Biochemist: What is the target, and where does the nanobody sit on it?

Target sequence: MKLLLDTHILIWLIAGSEKLNKTARYAIEDENNSLYFSIASLWEITIKISLGKLELGMSLEQIMTNFILPSGLRILPIHISHLSVLEDLPFHHRDPFDRMLVSQAISESLTLISEDEVFGEYAVKTLW

Starting nanobody: QVQLQESGGGLVQPGGSLRLSCAASGFKFFVAAMSWVRQAPGEGREWVSGINTQGTITDYADSVKGRFTIARDNVKNTLYLLMDSLKSDDTAVYYCAKGIGQQPSRDLSRLDSWGQGTQVTVSS

Backbone model:
Amino acid sequence: MKLLLDTHILIWLIAGSEKLNKTARYAIEDENNSLYFSIASLWEITIKISLGKLELGMSLEQIMTNFILPSGLRILPIHISHLSVLEDLPFHHRDPFDRMLVSQAISESLTLISEDEVFGEYAVKTLW
Amino acid sequence: QVQLQESGGGLVQPGGSLRLSCAASGFKFFVAAMSWVRQAPGEGREWVSGINTQGTITDYADSVKGRFTIARDNVKNTLYLLMDSLKSDDTAVYYCAKGIGQQPSRDLSRLDSWGQGTQVTVSS
């Protein structure tokens, strides 16, 4: 499967958190699955760090060098095709980062890993 | 399928050193906590050491603390055990084991995959 991590899942992987459920852990650890995260999630994380609302104990450079590069996680940039999907996306969320993730998952045919039940209201496959 | 292959065992004199390696494949190594477990002849399995996914949290059995060092390389998908000041009591088969979570646990029931083991013999 091609899996897109939501921002909380990405944070929990970086931090080594036990908050991942069994289904998500097995899907992420399965080497037959391709793992993606959005550049929008790094942007959201960076905002939270700059506001003092998130502490990871690592700079962005350290996250990239010490976590992202060794993990084989693929960064999904934002393309105009993702924005075209976003333009017509129903407002089940108000969070612009979550709406970007949904739009990217629809556009790229990715399964979204997230505990947030609101994602199930979109035309996107979810896993939790 | 999860595969764990230990190496680096052998015969060593008391006070000697060994480095064990465990090559991991068949799963994404970076999302699993890892452990070393040993079994001496005629004994049950003894948890030796564990390490979290990032290598930032380590834990050791009291019997090896200060002498053994656990480490991991998430680029090479390899777990290590550096054993210094070896004693005859350290003679055992050493197993690499995969955890079901991201943090190390001393509870052997939370280890879901095992290697075949490598023999360490400390001559006395």

Structural biologist: It is a bacterial PIN domain-containing protein. The site combines helices and loops, with charged residues such as E18, R25 and E29 and hydrophobic ones such as L13, L35 and F67. All structures and binding outcomes here are computed, not measured. Numbering runs sequentially along each chain, without an antibody scheme.

Biochemist: Suppose the nanobody carries F30W. Does it become a poorer binder?

Structural biologist: No, it is predicted to be about as good. In CDR1, F30 rests against target F67 and S71. Tryptophan also reaches target L13, L35 and L73 and hydrogen-bonds to the S71 backbone, without evident benefit. The start remains the running best.

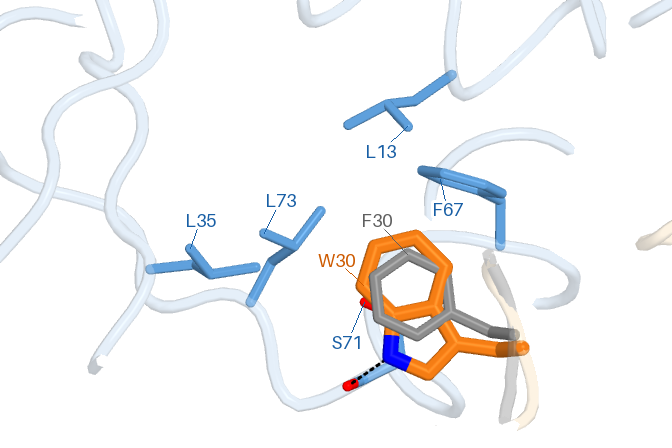
F30W, with the old side chain gray, the new one orange, and target L13, L35, F67, S71 and L73 blue. In every panel, a dashed line is a polar contact in that particular model; only those that persist from model to model count as bonds in the text.

Biochemist: Does F30L+Q103R strengthen binding?

Structural biologist: No, predicted binding is far weaker, with no reliable pose. The substitutions replace the aromatic ring and a CDR3 glutamine that hydrogen-bonds to the target's G16 backbone. Either could be responsible.

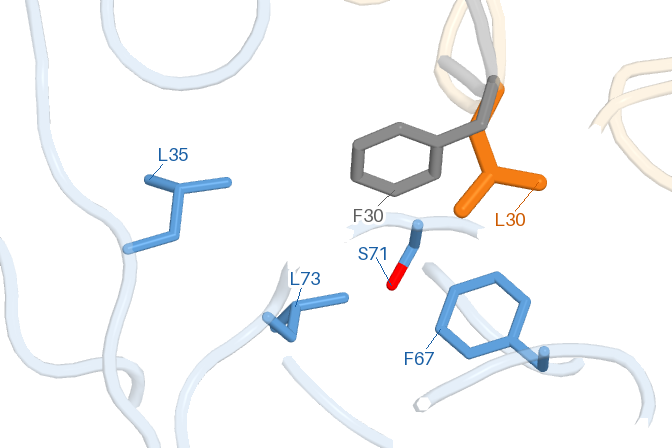
F30L beside target L35, F67, S71 and L73.

Biochemist: Tell me plainly whether K28Y+F30Q helps or harms.

Structural biologist: It harms predicted binding greatly, and the mutant cannot be placed with confidence. In CDR1, K28 donates hydrogen bonds to the backbone of target I28, D30 and N33. Tyrosine probably cannot reproduce these, though F30Q may contribute.

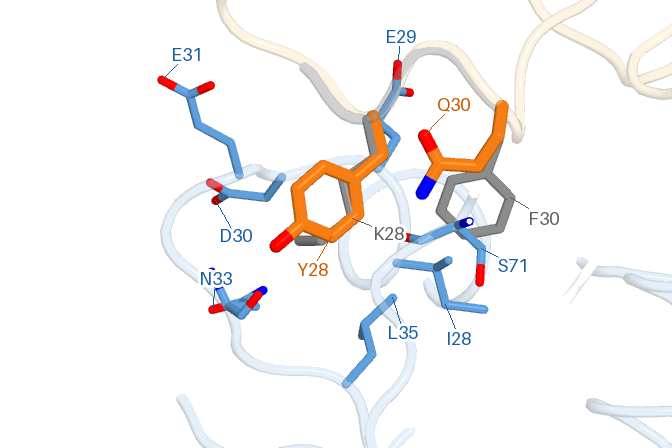
K28Y+F30Q laid onto the earlier pose, near target I28, D30, N33 and S71.

Biochemist: Would K28R make a poorer binder?

Structural biologist: No, a better one by prediction, and it becomes the running best. Arginine bonds to the same stretch of target backbone, so the contacts alone don't explain the gain. Its broad guanidinium group may meet those carbonyls with better geometry.

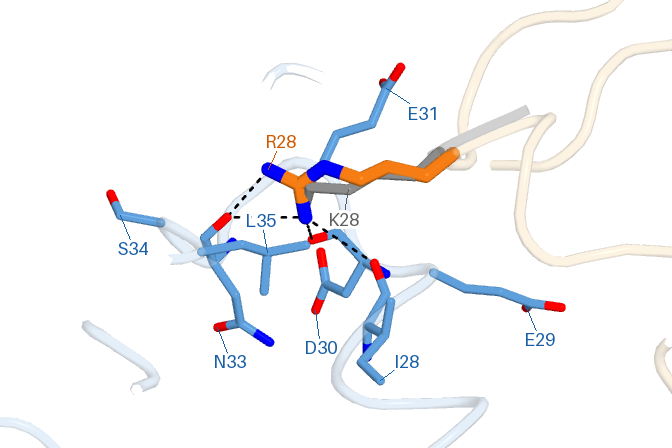
K28R beside target I28, E29, D30 and N33.

Biochemist: Does adding F30S+G101K tighten the hold?

Structural biologist: No, modelled binding weakens. S30 trades ring packing for a hydrogen bond to target S71. In CDR3, K101 forms a salt bridge with target E18 but approaches the target's positive R25, while binder Q102 loses its backbone bond to E18. Any of these costs could matter.

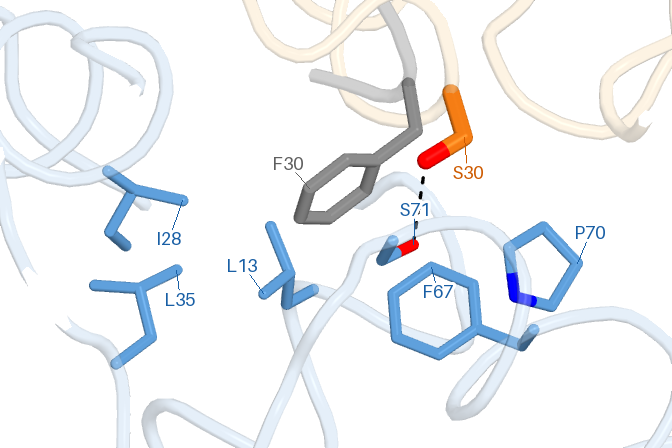
F30S near target F67, P70 and S71.

Biochemist: Does K98R+Q102F help or harm?

Structural biologist: It harms predicted binding badly. In CDR3, R98 keeps the salt bridge to target E29 but sits close to target R25. F102 gains packing against target L13, L20 and R25 while giving up glutamine's hydrogen bond to the target's S17 backbone. Repulsion and an awkward ring are both plausible causes.

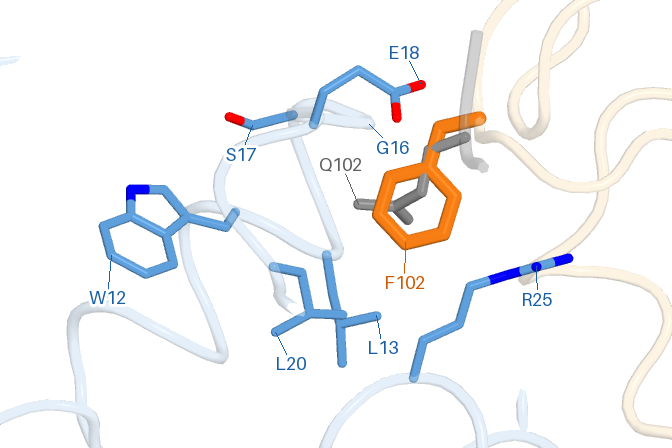
Q102F among target L13, G16, S17, L20 and R25.

Biochemist: Suppose G26T+F30S is present. Does binding suffer?

Structural biologist: No, it is expected to stay about level, so the running best stands. In CDR1, T26 makes a backbone hydrogen bond to target E31, and S30 again bonds to target S71. The ring thus seems dispensable here, although T26 may be compensating.

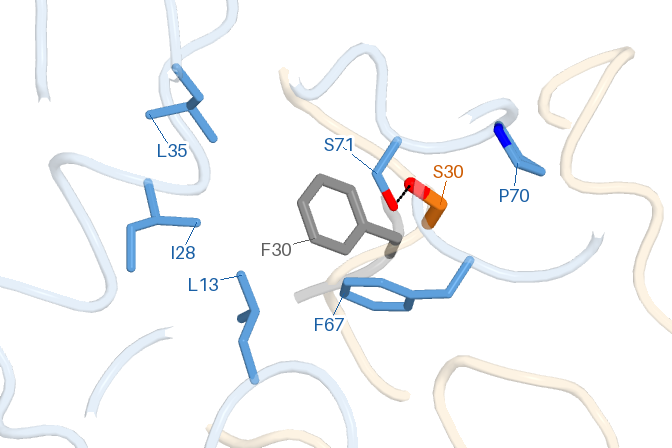
F30S with target L13, L35, F67 and S71.

Biochemist: Does R28S strengthen the hold?

Structural biologist: No, computed binding falls sharply, and no dependable pose emerges. Serine is presumably too short to span the target carbonyls that arginine reaches.

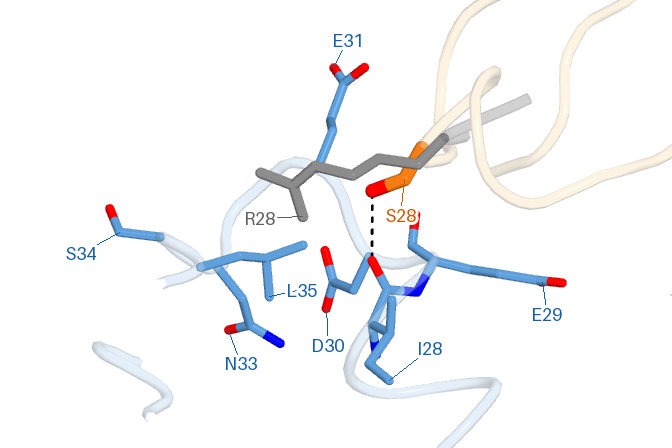
R28S beside target I28, D30 and N33.

Biochemist: Plainly, is F27K helpful or harmful?

Structural biologist: Very harmful, in the prediction. F27 only grazes target E29 and E31, and lysine lies against E29, so the contacts explain little. The phenylalanine may support CDR1's shape.

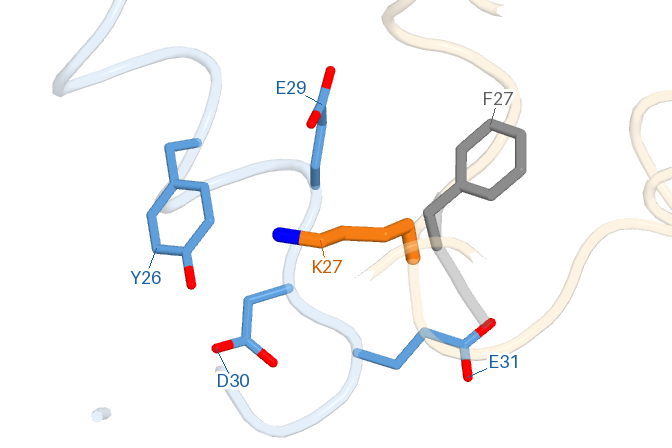
F27K near target Y26, E29, D30 and E31.

Biochemist: Would I100T+Q102M leave a poorer binder?

Structural biologist: No, a better one is predicted, and both join K28R in the running best. T100 keeps the backbone hydrogen bond to target R25. M102 loses the bond to target S17 but now nestles against target L13, L20 and R25. A flexible, nonpolar chain may suit that patch, though neither substitution is tested alone.

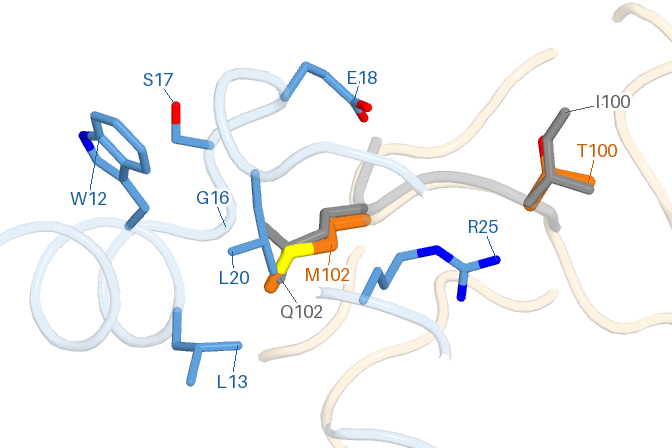
I100T+Q102M with target L13, G16, L20 and R25.

Biochemist: Does F30W strengthen binding on this background?

Structural biologist: No, predicted binding stays roughly where it is, and F30 remains. Tryptophan again reaches target L13 and L73, but binder V75 loses touch with target P70, and binder M102 with target L20. Gains and losses may cancel.

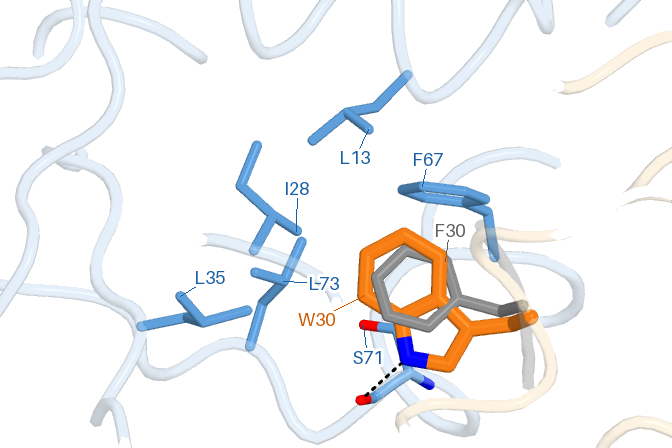
F30W beside target L13, F67, S71 and L73.

Biochemist: Tell me whether T53S+M102F helps or harms.

Structural biologist: It harms modelled binding. Either residue at CDR2 position 53 merely brushes target G16. F102 keeps methionine's contacts and adds target S17, so no lost contact explains the drop. The rigid ring may fit less well, but T53S cannot be excluded.

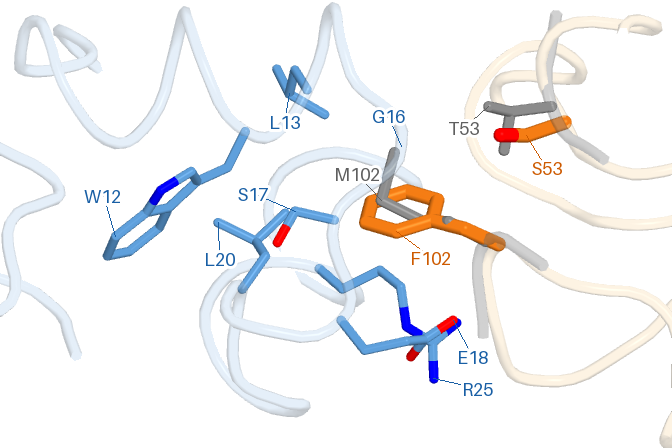
T53S+M102F near target L13, G16, S17 and L20.

Biochemist: Suppose the mutant has Q54T+R110E. Is it a poorer binder?

Structural biologist: No, it is predicted to be better, and becomes the running best. In CDR2, T54 gives up glutamine's contact with target F67. In CDR3, R110 has no lasting target partner, whereas E110 forms a salt bridge with target K22. Binder T100 also bonds to K22, and binder V31 gains contacts with target R25 and I28. The charge pairing is an attractive explanation, but T54 may share the credit.

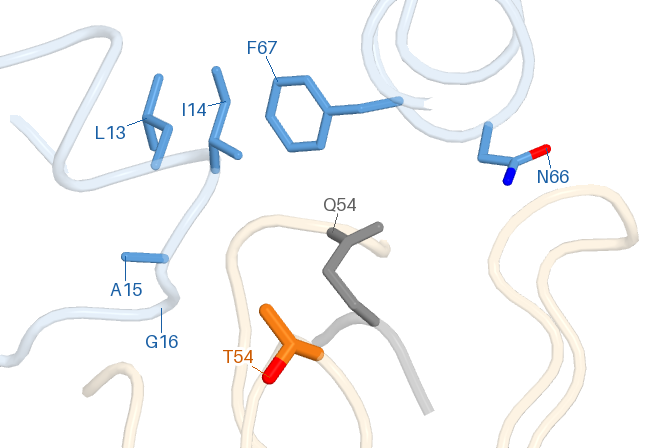
Q54T near target L13, I14, A15, G16 and F67.

Biochemist: Does going back with R28K strengthen the hold?

Structural biologist: No, predicted binding becomes far weaker. Lysine keeps the backbone bonds, though its contact with target E31 disappears, as does the bond between binder T100 and target K22. Those modest changes hardly explain so large a drop, but arginine again comes out ahead.

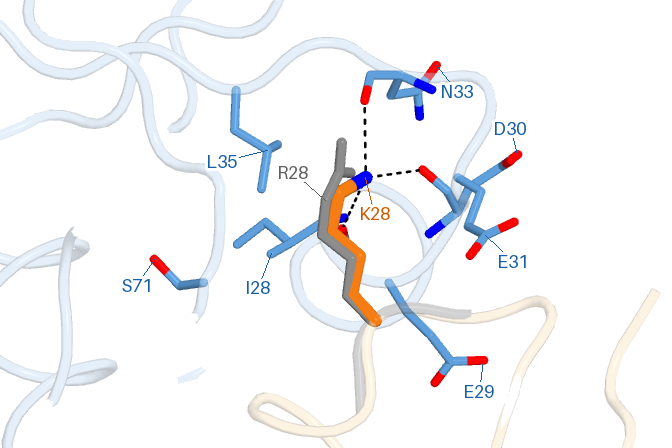
R28K beside target I28, D30, E31 and N33.

Biochemist: And G26V+R28E, help or harm?

Structural biologist: Severe harm is predicted, with no trustworthy pose. Glutamate's side chain cannot donate hydrogen bonds to carbonyls, and the target's acidic E29, D30 and E31 probably repel it. Valine's share is unknown.

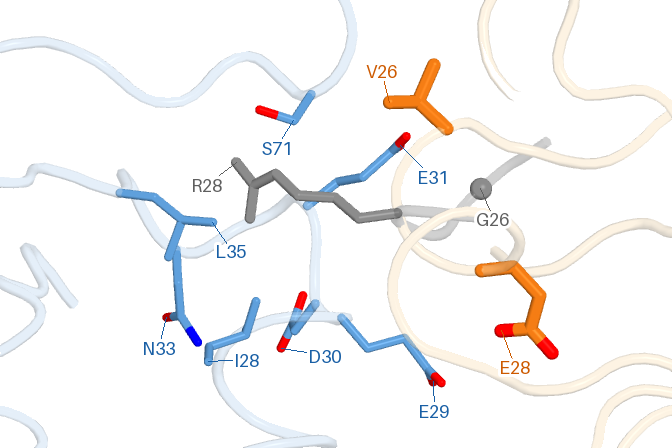
G26V+R28E laid onto the earlier pose, near target E29, D30, E31 and N33.

Biochemist: Would M102F+E110G make binding poorer?

Structural biologist: Yes, far poorer by prediction. Glycine removes the salt bridge to target K22, and binder V31 loses its contacts with target R25 and I28. F102 covers much the same patch as methionine. Every mutant carrying it fares worse, but always with a second substitution.

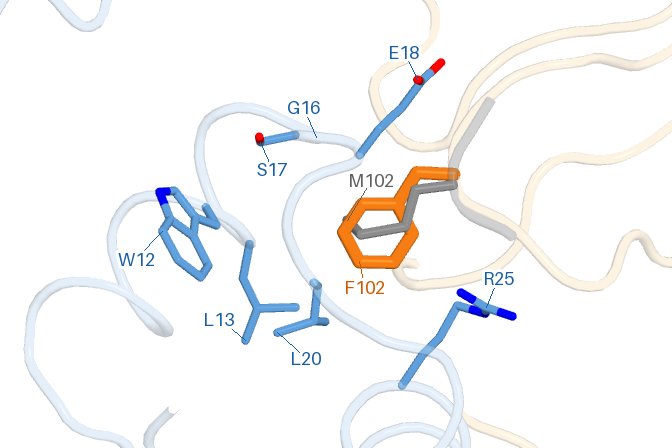
M102F among target L13, G16, S17, L20 and R25.

Biochemist: Which design is best overall?

Structural biologist: The one carrying K28R+Q54T+I100T+Q102M+R110E. It is predicted to bind far better than the start, with a confidently modelled interface.

Final sequence: QVQLQESGGGLVQPGGSLRLSCAASGFRFFVAAMSWVRQAPGEGREWVSGINTTGTITDYADSVKGRFTIARDNVKNTLYLLMDSLKSDDTAVYYCAKGTGMQPSRDLSELDSWGQGTQVTVSS

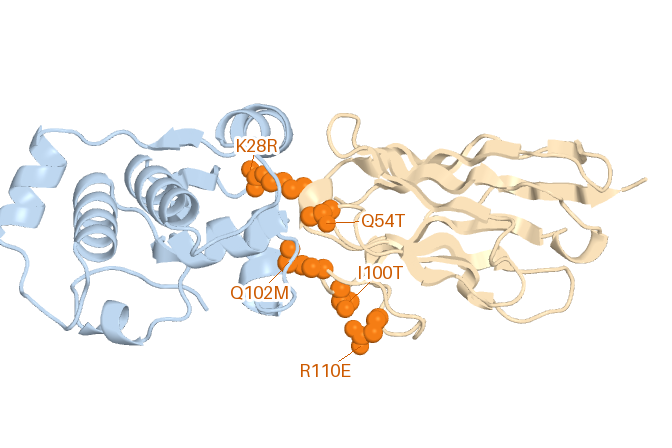
The final complex, with the target pale blue, the binder pale orange and side chains that differ from the start as orange spheres.

Biochemist: So what does this target want from a binder?

Structural biologist: The predictions most clearly favor arginine at binder position 28, donating hydrogen bonds to the backbone of target I28, D30 and N33. Lysine does less well, and mutants with serine, tyrosine or glutamate there lose a reliable pose. Binder F27 is worth keeping despite its light contact. Position 30 looks more tolerant, and enlarging it to tryptophan brings no clear gain.

In CDR3, they favor K98 paired with target E29, flexible M102 against target L13 and L20, and polar T100 and acidic E110 facing target K22, although that evidence comes from paired substitutions. More tentatively, they argue against phenylalanine at 102 and against crowding the target's R25 with more positive charge.